Researcher: The target is an RNA-binding S4 domain-containing protein from Pseudomonadota.

Target sequence: MRLDRFLCCARIVKTRGQAQDMAESGHVRIDGRAVNKAATPVRIGCVIAFATPGGYVRALRIAALPVRRGPSEEARACYDELIENARAPAPSVDAASARA

Starting binder: QSELEKAFKEFKKEMHERVKDKLSKKEMKEIFNEFDETFEEYKKGKESFLSGRIEMAEIAALYLKKKQ

Predicted starting complex, target first:
């Protein structure tokens, strides 16, 4: 299954455009390798690590390949969350304004 | 830099909370040593600290996959 289709159908992102952008960003890792192609094949048992907005990182294992973008319960059944939204503040020269 | 070191320290605390009840002390020591190595490599040639954190999350996830 294509990486971008998985990201959309499993509701990791909201739109196909966002799925393609994430897959091509160079910030998705699969089974120990960084990838940058939307068509990268994924299969059951793959570990996928990526970032979400706000500087959070996630890692999941594919449990099933969705055939469609269905409701949230169907989507959540397609993966196991191994690392749940781990946050680190981005380094910033604006630390003073963030505190003000 | 100091801000980067602080951000990495906070990320390690977040990761510790995610794995402390799921991995042995030996396994936690192993992944945190790998986190330190990954951070040093990213400091040397870095495109982004985000890429390093994604790699660290992947490292931890691969250990957790073995347990489950």

All structures and outcomes here are computed predictions, untested by experiment.

How does predicted affinity change on mutating the binder's glutamate 3 to proline, serine 51 to aspartate and leucine 64 to isoleucine?

Modeller: It rises, making this variant the incumbent, the best design so far and the base for further mutations. Binder Asp51 keeps serine's hydrogen bond to target His27 and adds packing against it. Pro3 gives up a hydrogen bond to target Ser92, while Ile64 touches target Leu82 but no longer Ile83. Elsewhere, binder Glu14 and Lys22 gain bonds to the target backbone. No single mutation can take the credit.

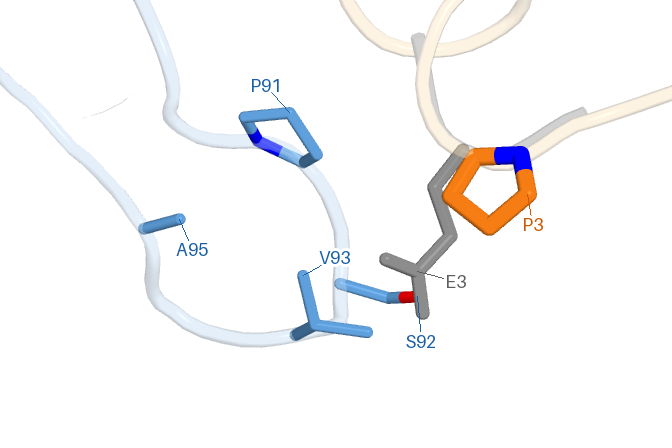
Glutamate 3 to proline near target Pro91 and Ser92, with the old side chain gray, the new one orange and target residues blue. Here and below, any dashes link polar atoms that lie close in one sampled model; the text goes by what most predictions agree on, which may be fewer bonds.

Researcher: Where does the arginine 53 to glutamine variant land relative to the incumbent?

Modeller: Above it in predicted affinity, so the mutation is carried forward. Like arginine, Gln53 rests against target Ala88 and hydrogen-bonds to the Pro89 backbone, though the bond to Ala88 goes. Binder Phe11 gains contact with target Pro89. The shorter, neutral side chain may let this target loop settle more snugly.

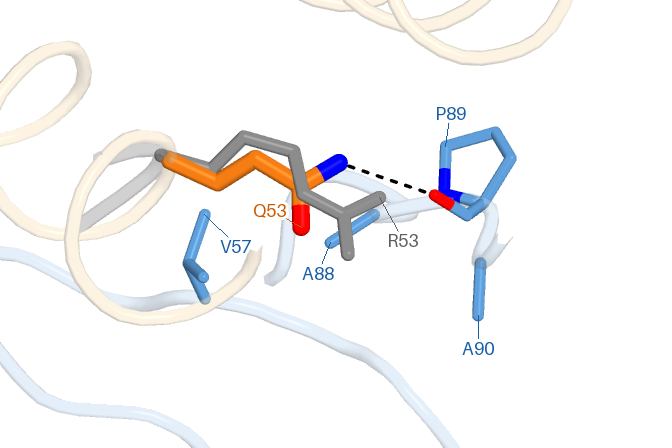
Arginine 53 to glutamine near target Ala88 and Pro89.

Researcher: Would binding be better or worse after glutamate 58 to glutamine, alanine 61 to methionine and glutamine 68 to aspartate?

Modeller: Far worse, by prediction. The variant cannot be placed reliably, so its contacts are unknown. Neutralizing binder Glu58 removes the charge behind its salt bridge with target Arg29, and methionine may crowd target Leu82. Binder Gln68 also had a hydrogen bond to target Arg61, so any of the three could contribute.

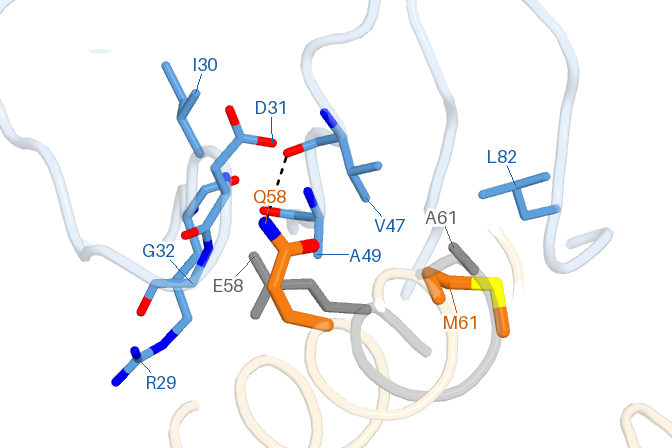
Glutamate 58 to glutamine and alanine 61 to methionine, with target Arg29, Gly32 and Leu82.

Researcher: Is less affinity retained with leucine 4 to glutamine, phenylalanine 49 to glycine, alanine 61 to glutamate and isoleucine 64 to proline?

Modeller: Yes, far less is predicted, and no dependable complex emerges. In the incumbent, Leu4 and Phe49 lie against target Pro91, and Ala61 and Ile64 against target Leu82. The mutations probably weaken both nonpolar patches, while glycine and proline may destabilize the binder's third helix.

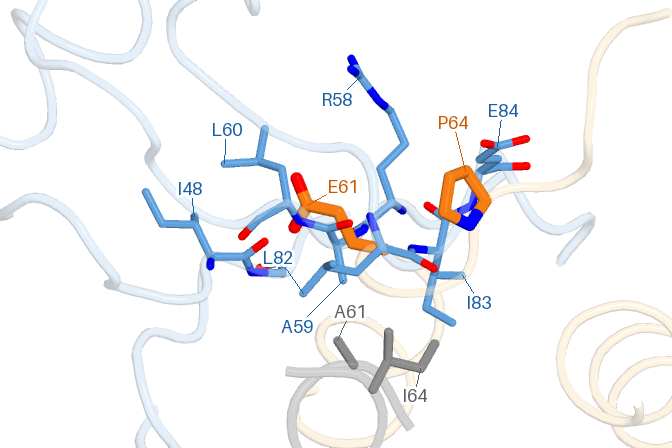
Alanine 61 to glutamate and isoleucine 64 to proline, laid onto the earlier design's pose near target Leu82 and Ile83.

Researcher: What happens to affinity with glutamate 14 to valine?

Modeller: Predicted affinity falls. Binder Glu14 touches target Ala86 and Arg87 and hydrogen-bonds to the latter's backbone, whereas valine keeps only the Ala86 contact. Binder Ala7 and Phe11 also lose target Pro91 and Pro89, respectively. Valine's side chain cannot hydrogen-bond, which plausibly leaves this target loop less well anchored.

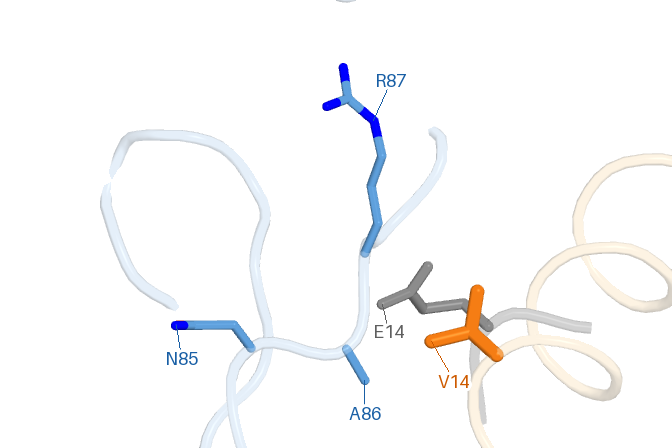
Glutamate 14 to valine near target Ala86 and Arg87.

Researcher: Where does a variant with proline 3 to glutamate, threonine 38 to isoleucine, aspartate 51 to lysine and isoleucine 64 to leucine land?

Modeller: Below the incumbent in the predictions. Lys51 still touches target His27 but loses the hydrogen bond, a possible cause. The reversions at binder positions 3 and 64 change little locally, and position 38 has no stable target contact either way. Binder Lys22 and Ala60 also lose their links to target Leu82 and Ile83.

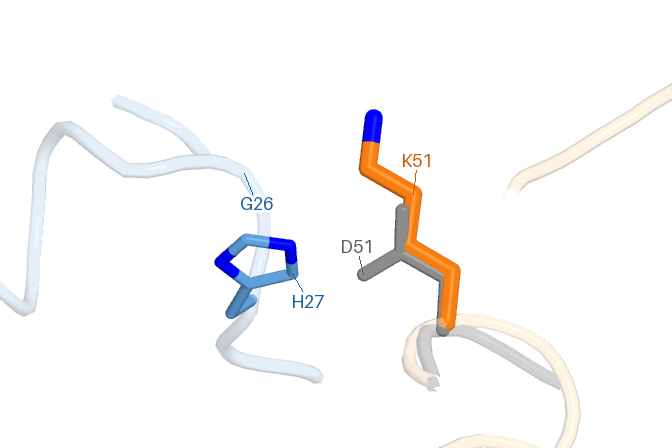
Aspartate 51 to lysine near target Gly26 and His27.

Researcher: Would the binder do better or worse after lysine 6 to arginine, methionine 15 to isoleucine, glycine 52 to alanine and glutamate 55 to alanine?

Modeller: Better binding is expected, and all four join the incumbent. The contacts don't explain it. Binder positions 6 and 52 have no lasting partner on the target, Ile15 only grazes target Ile83 where methionine packed, and Ala55 meets target Arg29 as glutamate did. Alanine favors helices, so it might steady the third helix, especially in place of glycine.

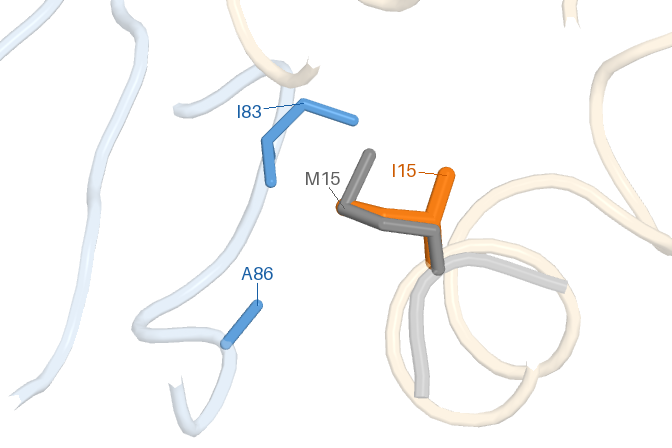
Methionine 15 to isoleucine near target Ile83 and Ala86.

Researcher: Does the binder retain less affinity with lysine 22 to glycine, glutamate 58 to aspartate and alanine 60 to glycine?

Modeller: Yes, much less, as modelled. Asp58 preserves the salt bridge to target Arg29 but loses the bond to the Asp31 backbone, perhaps through shorter reach. Gly22 drops the bond to target Leu82, and Gly60 the packing against target Ile83. Keeping the salt bridge is not enough in this combination.

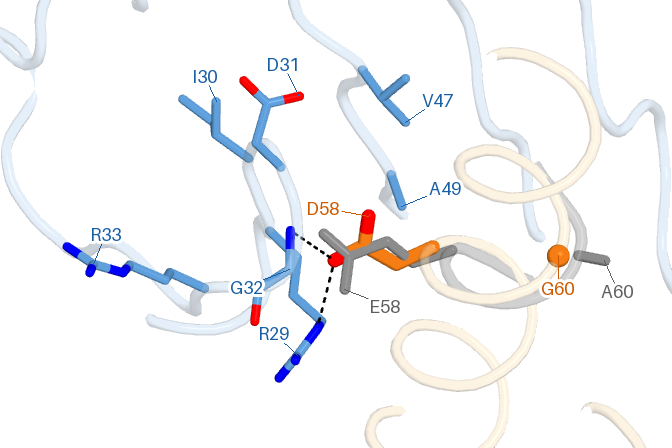
Glutamate 58 to aspartate and alanine 60 to glycine, with target Arg29, Asp31 and Gly32.

Researcher: Describe the effect of leucine 4 to aspartate, phenylalanine 11 to isoleucine, glutamate 58 to glutamine and alanine 60 to phenylalanine.

Modeller: Predicted affinity falls steeply, and the binder shifts position. Asp4 loses target Pro91, and Ile11 loses the aromatic ring's contacts with target Val57, Ala88 and Pro89. Gln58 adds bonds to the target backbone but forfeits the salt bridge, while Phe60 still meets target Ile83. The extra hydrogen bonds apparently cannot offset the other changes.

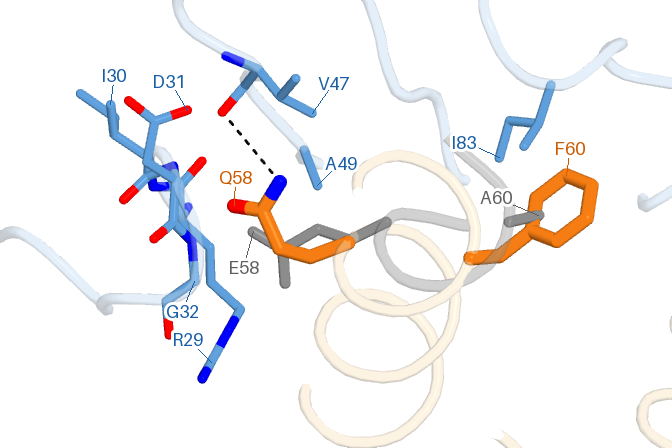
Glutamate 58 to glutamine and alanine 60 to phenylalanine, with target Arg29, Val47 and Ile83.

Researcher: Where do leucine 4 to phenylalanine, alanine 7 to threonine, aspartate 51 to serine and isoleucine 54 to tryptophan leave the binder?

Modeller: Far below the incumbent in computed affinity. Binder Ile54 nestles among target His27, Arg29, Ala49, Phe50 and Ala51. Tryptophan trades the last three for other neighbors, suggesting it is too large for that seat. Ser51 loses target His27, although Phe4 and Thr7 maintain contact with the target's proline-rich loop.

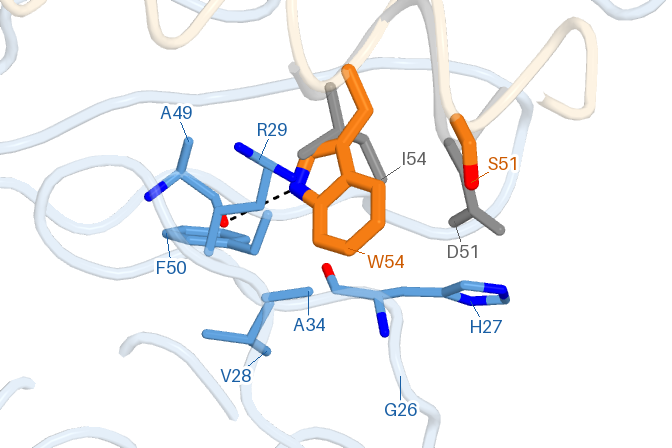
Isoleucine 54 to tryptophan and aspartate 51 to serine, with target His27, Arg29 and Phe50.

Researcher: Is binding better or worse after phenylalanine 49 to valine, isoleucine 54 to asparagine and lysine 65 to glutamate?

Modeller: Much worse, the prediction says. Asn54 bonds to the backbone of target His27 but keeps only Phe50 from isoleucine's packing partners, so a polar group seems a poor substitute. Val49 scarcely reaches target Pro91. Glu65 stays against target Val47 and Arg61 but loses the bond to the Gly45 backbone, presumably for lack of lysine's donor group.

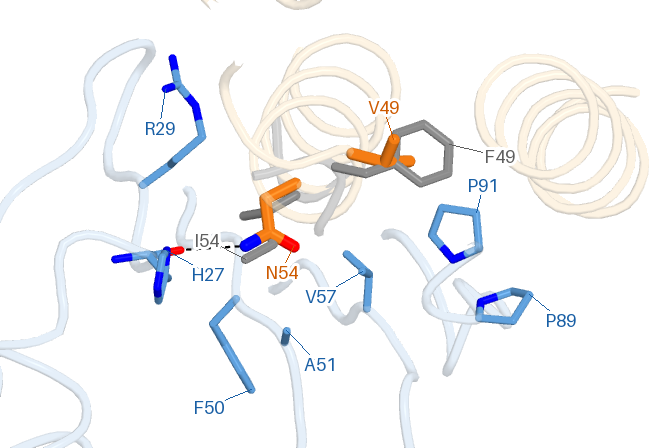
Isoleucine 54 to asparagine and phenylalanine 49 to valine, with target His27, Phe50 and Pro91.

Researcher: Is less affinity retained after glutamate 14 to alanine, leucine 50 to phenylalanine, alanine 57 to isoleucine and glutamate 58 to glutamine?

Modeller: Yes, a large loss is predicted. Binder positions 14 and 58 lose their salt bridges to target Arg87 and Arg29. Binder Phe50 keeps leucine's contact with target Ala51, and binder Ile57 extends beyond target Val57 to Arg58, Ala59 and Ile83. That added bulk may crowd the interface, or simply fail to replace the charge pairs.

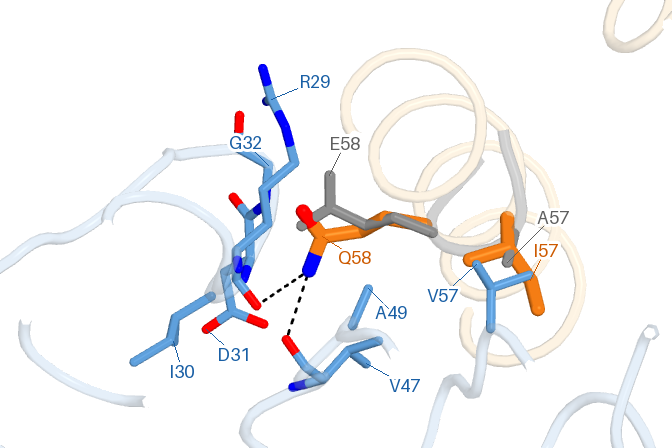
Glutamate 58 to glutamine and alanine 57 to isoleucine, with target Arg29, Ala49 and Val57.

Researcher: How does affinity respond to aspartate 51 to asparagine?

Modeller: Predicted affinity holds about steady, and the incumbent keeps aspartate. Asn51 packs less against target His27 but preserves the hydrogen bond, suggesting that this bond matters more than the negative charge.

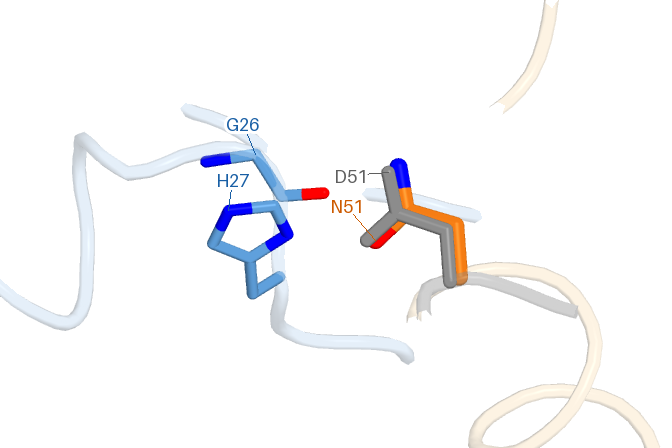
Aspartate 51 to asparagine near target Gly26 and His27.

Researcher: Where does the variant with valine 19 to tryptophan, aspartate 51 to serine and isoleucine 54 to histidine stand?

Modeller: Far below the incumbent by prediction, with no trustworthy binding arrangement. Histidine puts a polar ring where isoleucine fitted against target Ala49 and its neighbors, and serine may weaken the link to target His27. Binder Val19 only brushed target Ile83, but tryptophan needs much more room. Their separate effects are unresolved.

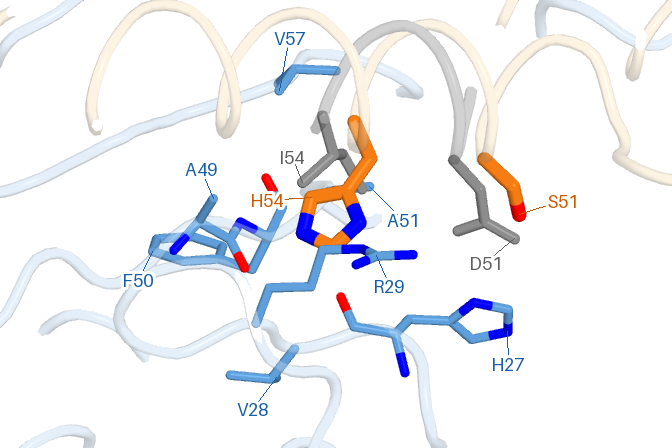
Isoleucine 54 to histidine and aspartate 51 to serine, with target His27, Arg29 and Ala49.

Researcher: Would it bind better or worse with glutamate 10 to tryptophan, lysine 22 to methionine and isoleucine 54 to phenylalanine?

Modeller: Far worse binding is expected, and the binder's placement is uncertain. The mutations remove the groups that paired binder Glu10 with target Arg87 and binder Lys22 with the target's Leu82 backbone. Phenylalanine keeps position 54 nonpolar, so shape may matter there too, although this variant doesn't isolate it.

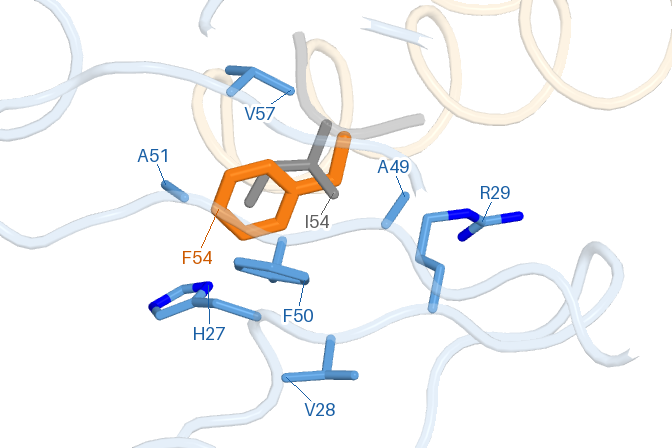
Isoleucine 54 to phenylalanine near target His27, Ala49 and Phe50.

Researcher: Does less affinity remain with glutamate 10 to valine, glutamate 14 to arginine, glutamine 53 to lysine and alanine 60 to glycine?

Modeller: Yes, far less in the predictions. Both glutamates' salt bridges to target Arg87 disappear. Binder Arg14 still bonds to that residue's backbone but may repel its side chain. Lys53 loses glutamine's hold on target Ala88 and Pro89, and Gly60 hardly meets target Ile83.

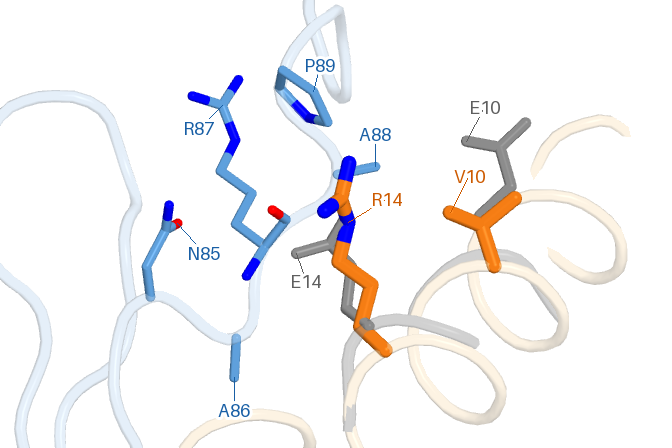
Glutamate 14 to arginine and glutamate 10 to valine, with target Ala86, Arg87 and Ala88.

Researcher: Describe the change from leucine 4 to alanine, phenylalanine 11 to glutamate, glutamate 14 to lysine and aspartate 51 to glutamate.

Modeller: Predicted affinity drops sharply. Binder positions 4, 11 and 14 all disengage, giving up target Val57 and loop contacts between Arg87 and Pro91. Removing nonpolar bulk and reversing a charge probably undermines the first helix's grip. Glu51 touches target His27 without hydrogen-bonding to it.

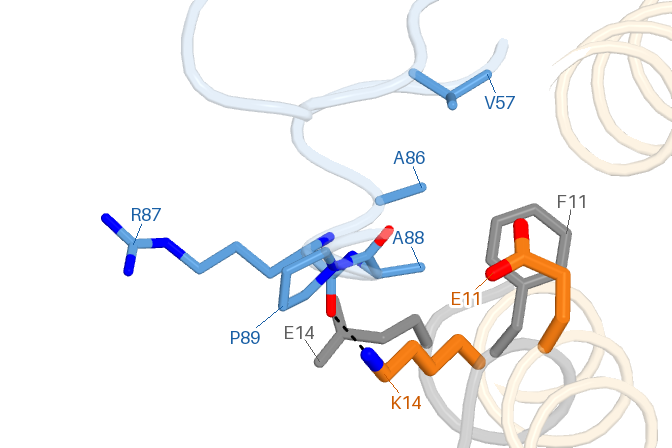
Phenylalanine 11 to glutamate and glutamate 14 to lysine, with target Val57, Arg87 and Pro89.

Researcher: Where does lysine 22 to methionine land by itself?

Modeller: Roughly on par in predicted affinity, so the incumbent stays. Methionine loses the bond to the backbone of target Leu82 and merely skims that residue. The bond therefore looks dispensable, which points to binder position 10 or 54 in the earlier variant containing this mutation.

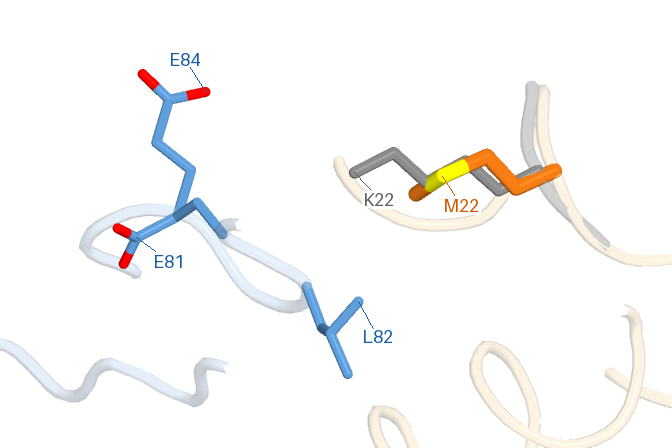
Lysine 22 to methionine near target Glu81, Leu82 and Glu84.

Researcher: Which design is best overall?

Modeller: The incumbent, predicted to bind far better than the starting design. It carries Pro3, Arg6, Ile15, Asp51, Ala52, Gln53, Ala55 and Ile64.

Final binder: QSPLERAFKEFKKEIHERVKDKLSKKEMKEIFNEFDETFEEYKKGKESFLDAQIAMAEIAALYIKKKQ

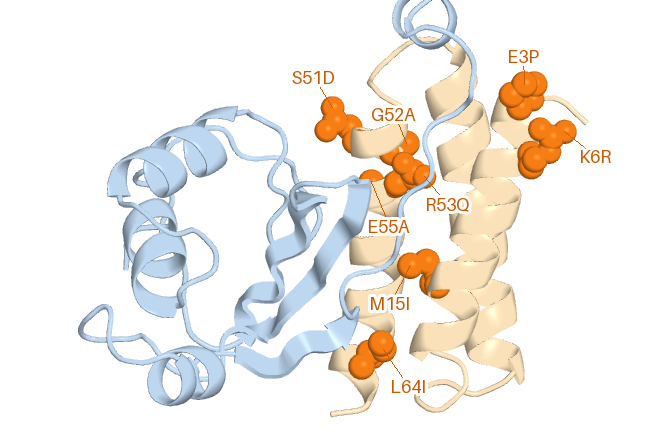
The whole final complex, with the target pale blue, the binder pale orange and side chains that differ from the start as orange spheres.

Researcher: What does this target want from a binder?

Modeller: On the binder's third helix, the predictions favor isoleucine at 54 against the target patch around Ala49, glutamate at 58 to engage target Arg29 and the nearby backbone, and aspartate or asparagine at 51 for target His27. Glutamine is preferred to arginine at 53, beside target Ala88 and Pro89. Alanines at 57, 60 and 61 appear to suit close packing against target Val57, Ile83 and Leu82.

Along the target's loop, they favor binder glutamates at 10 and 14 facing target Arg87, phenylalanine at 11 against target Ala88 and Pro89, and sizeable nonpolar side chains at 4 and 49 for target Pro91.

They disfavor aromatic or polar replacements at binder position 54, shortening or neutralizing Glu58, removing the acid at 14, and introducing glycine or proline into the third helix. Most of these preferences are inferred from combined mutations; only positions 14, 22, 51 and 53 are also changed alone.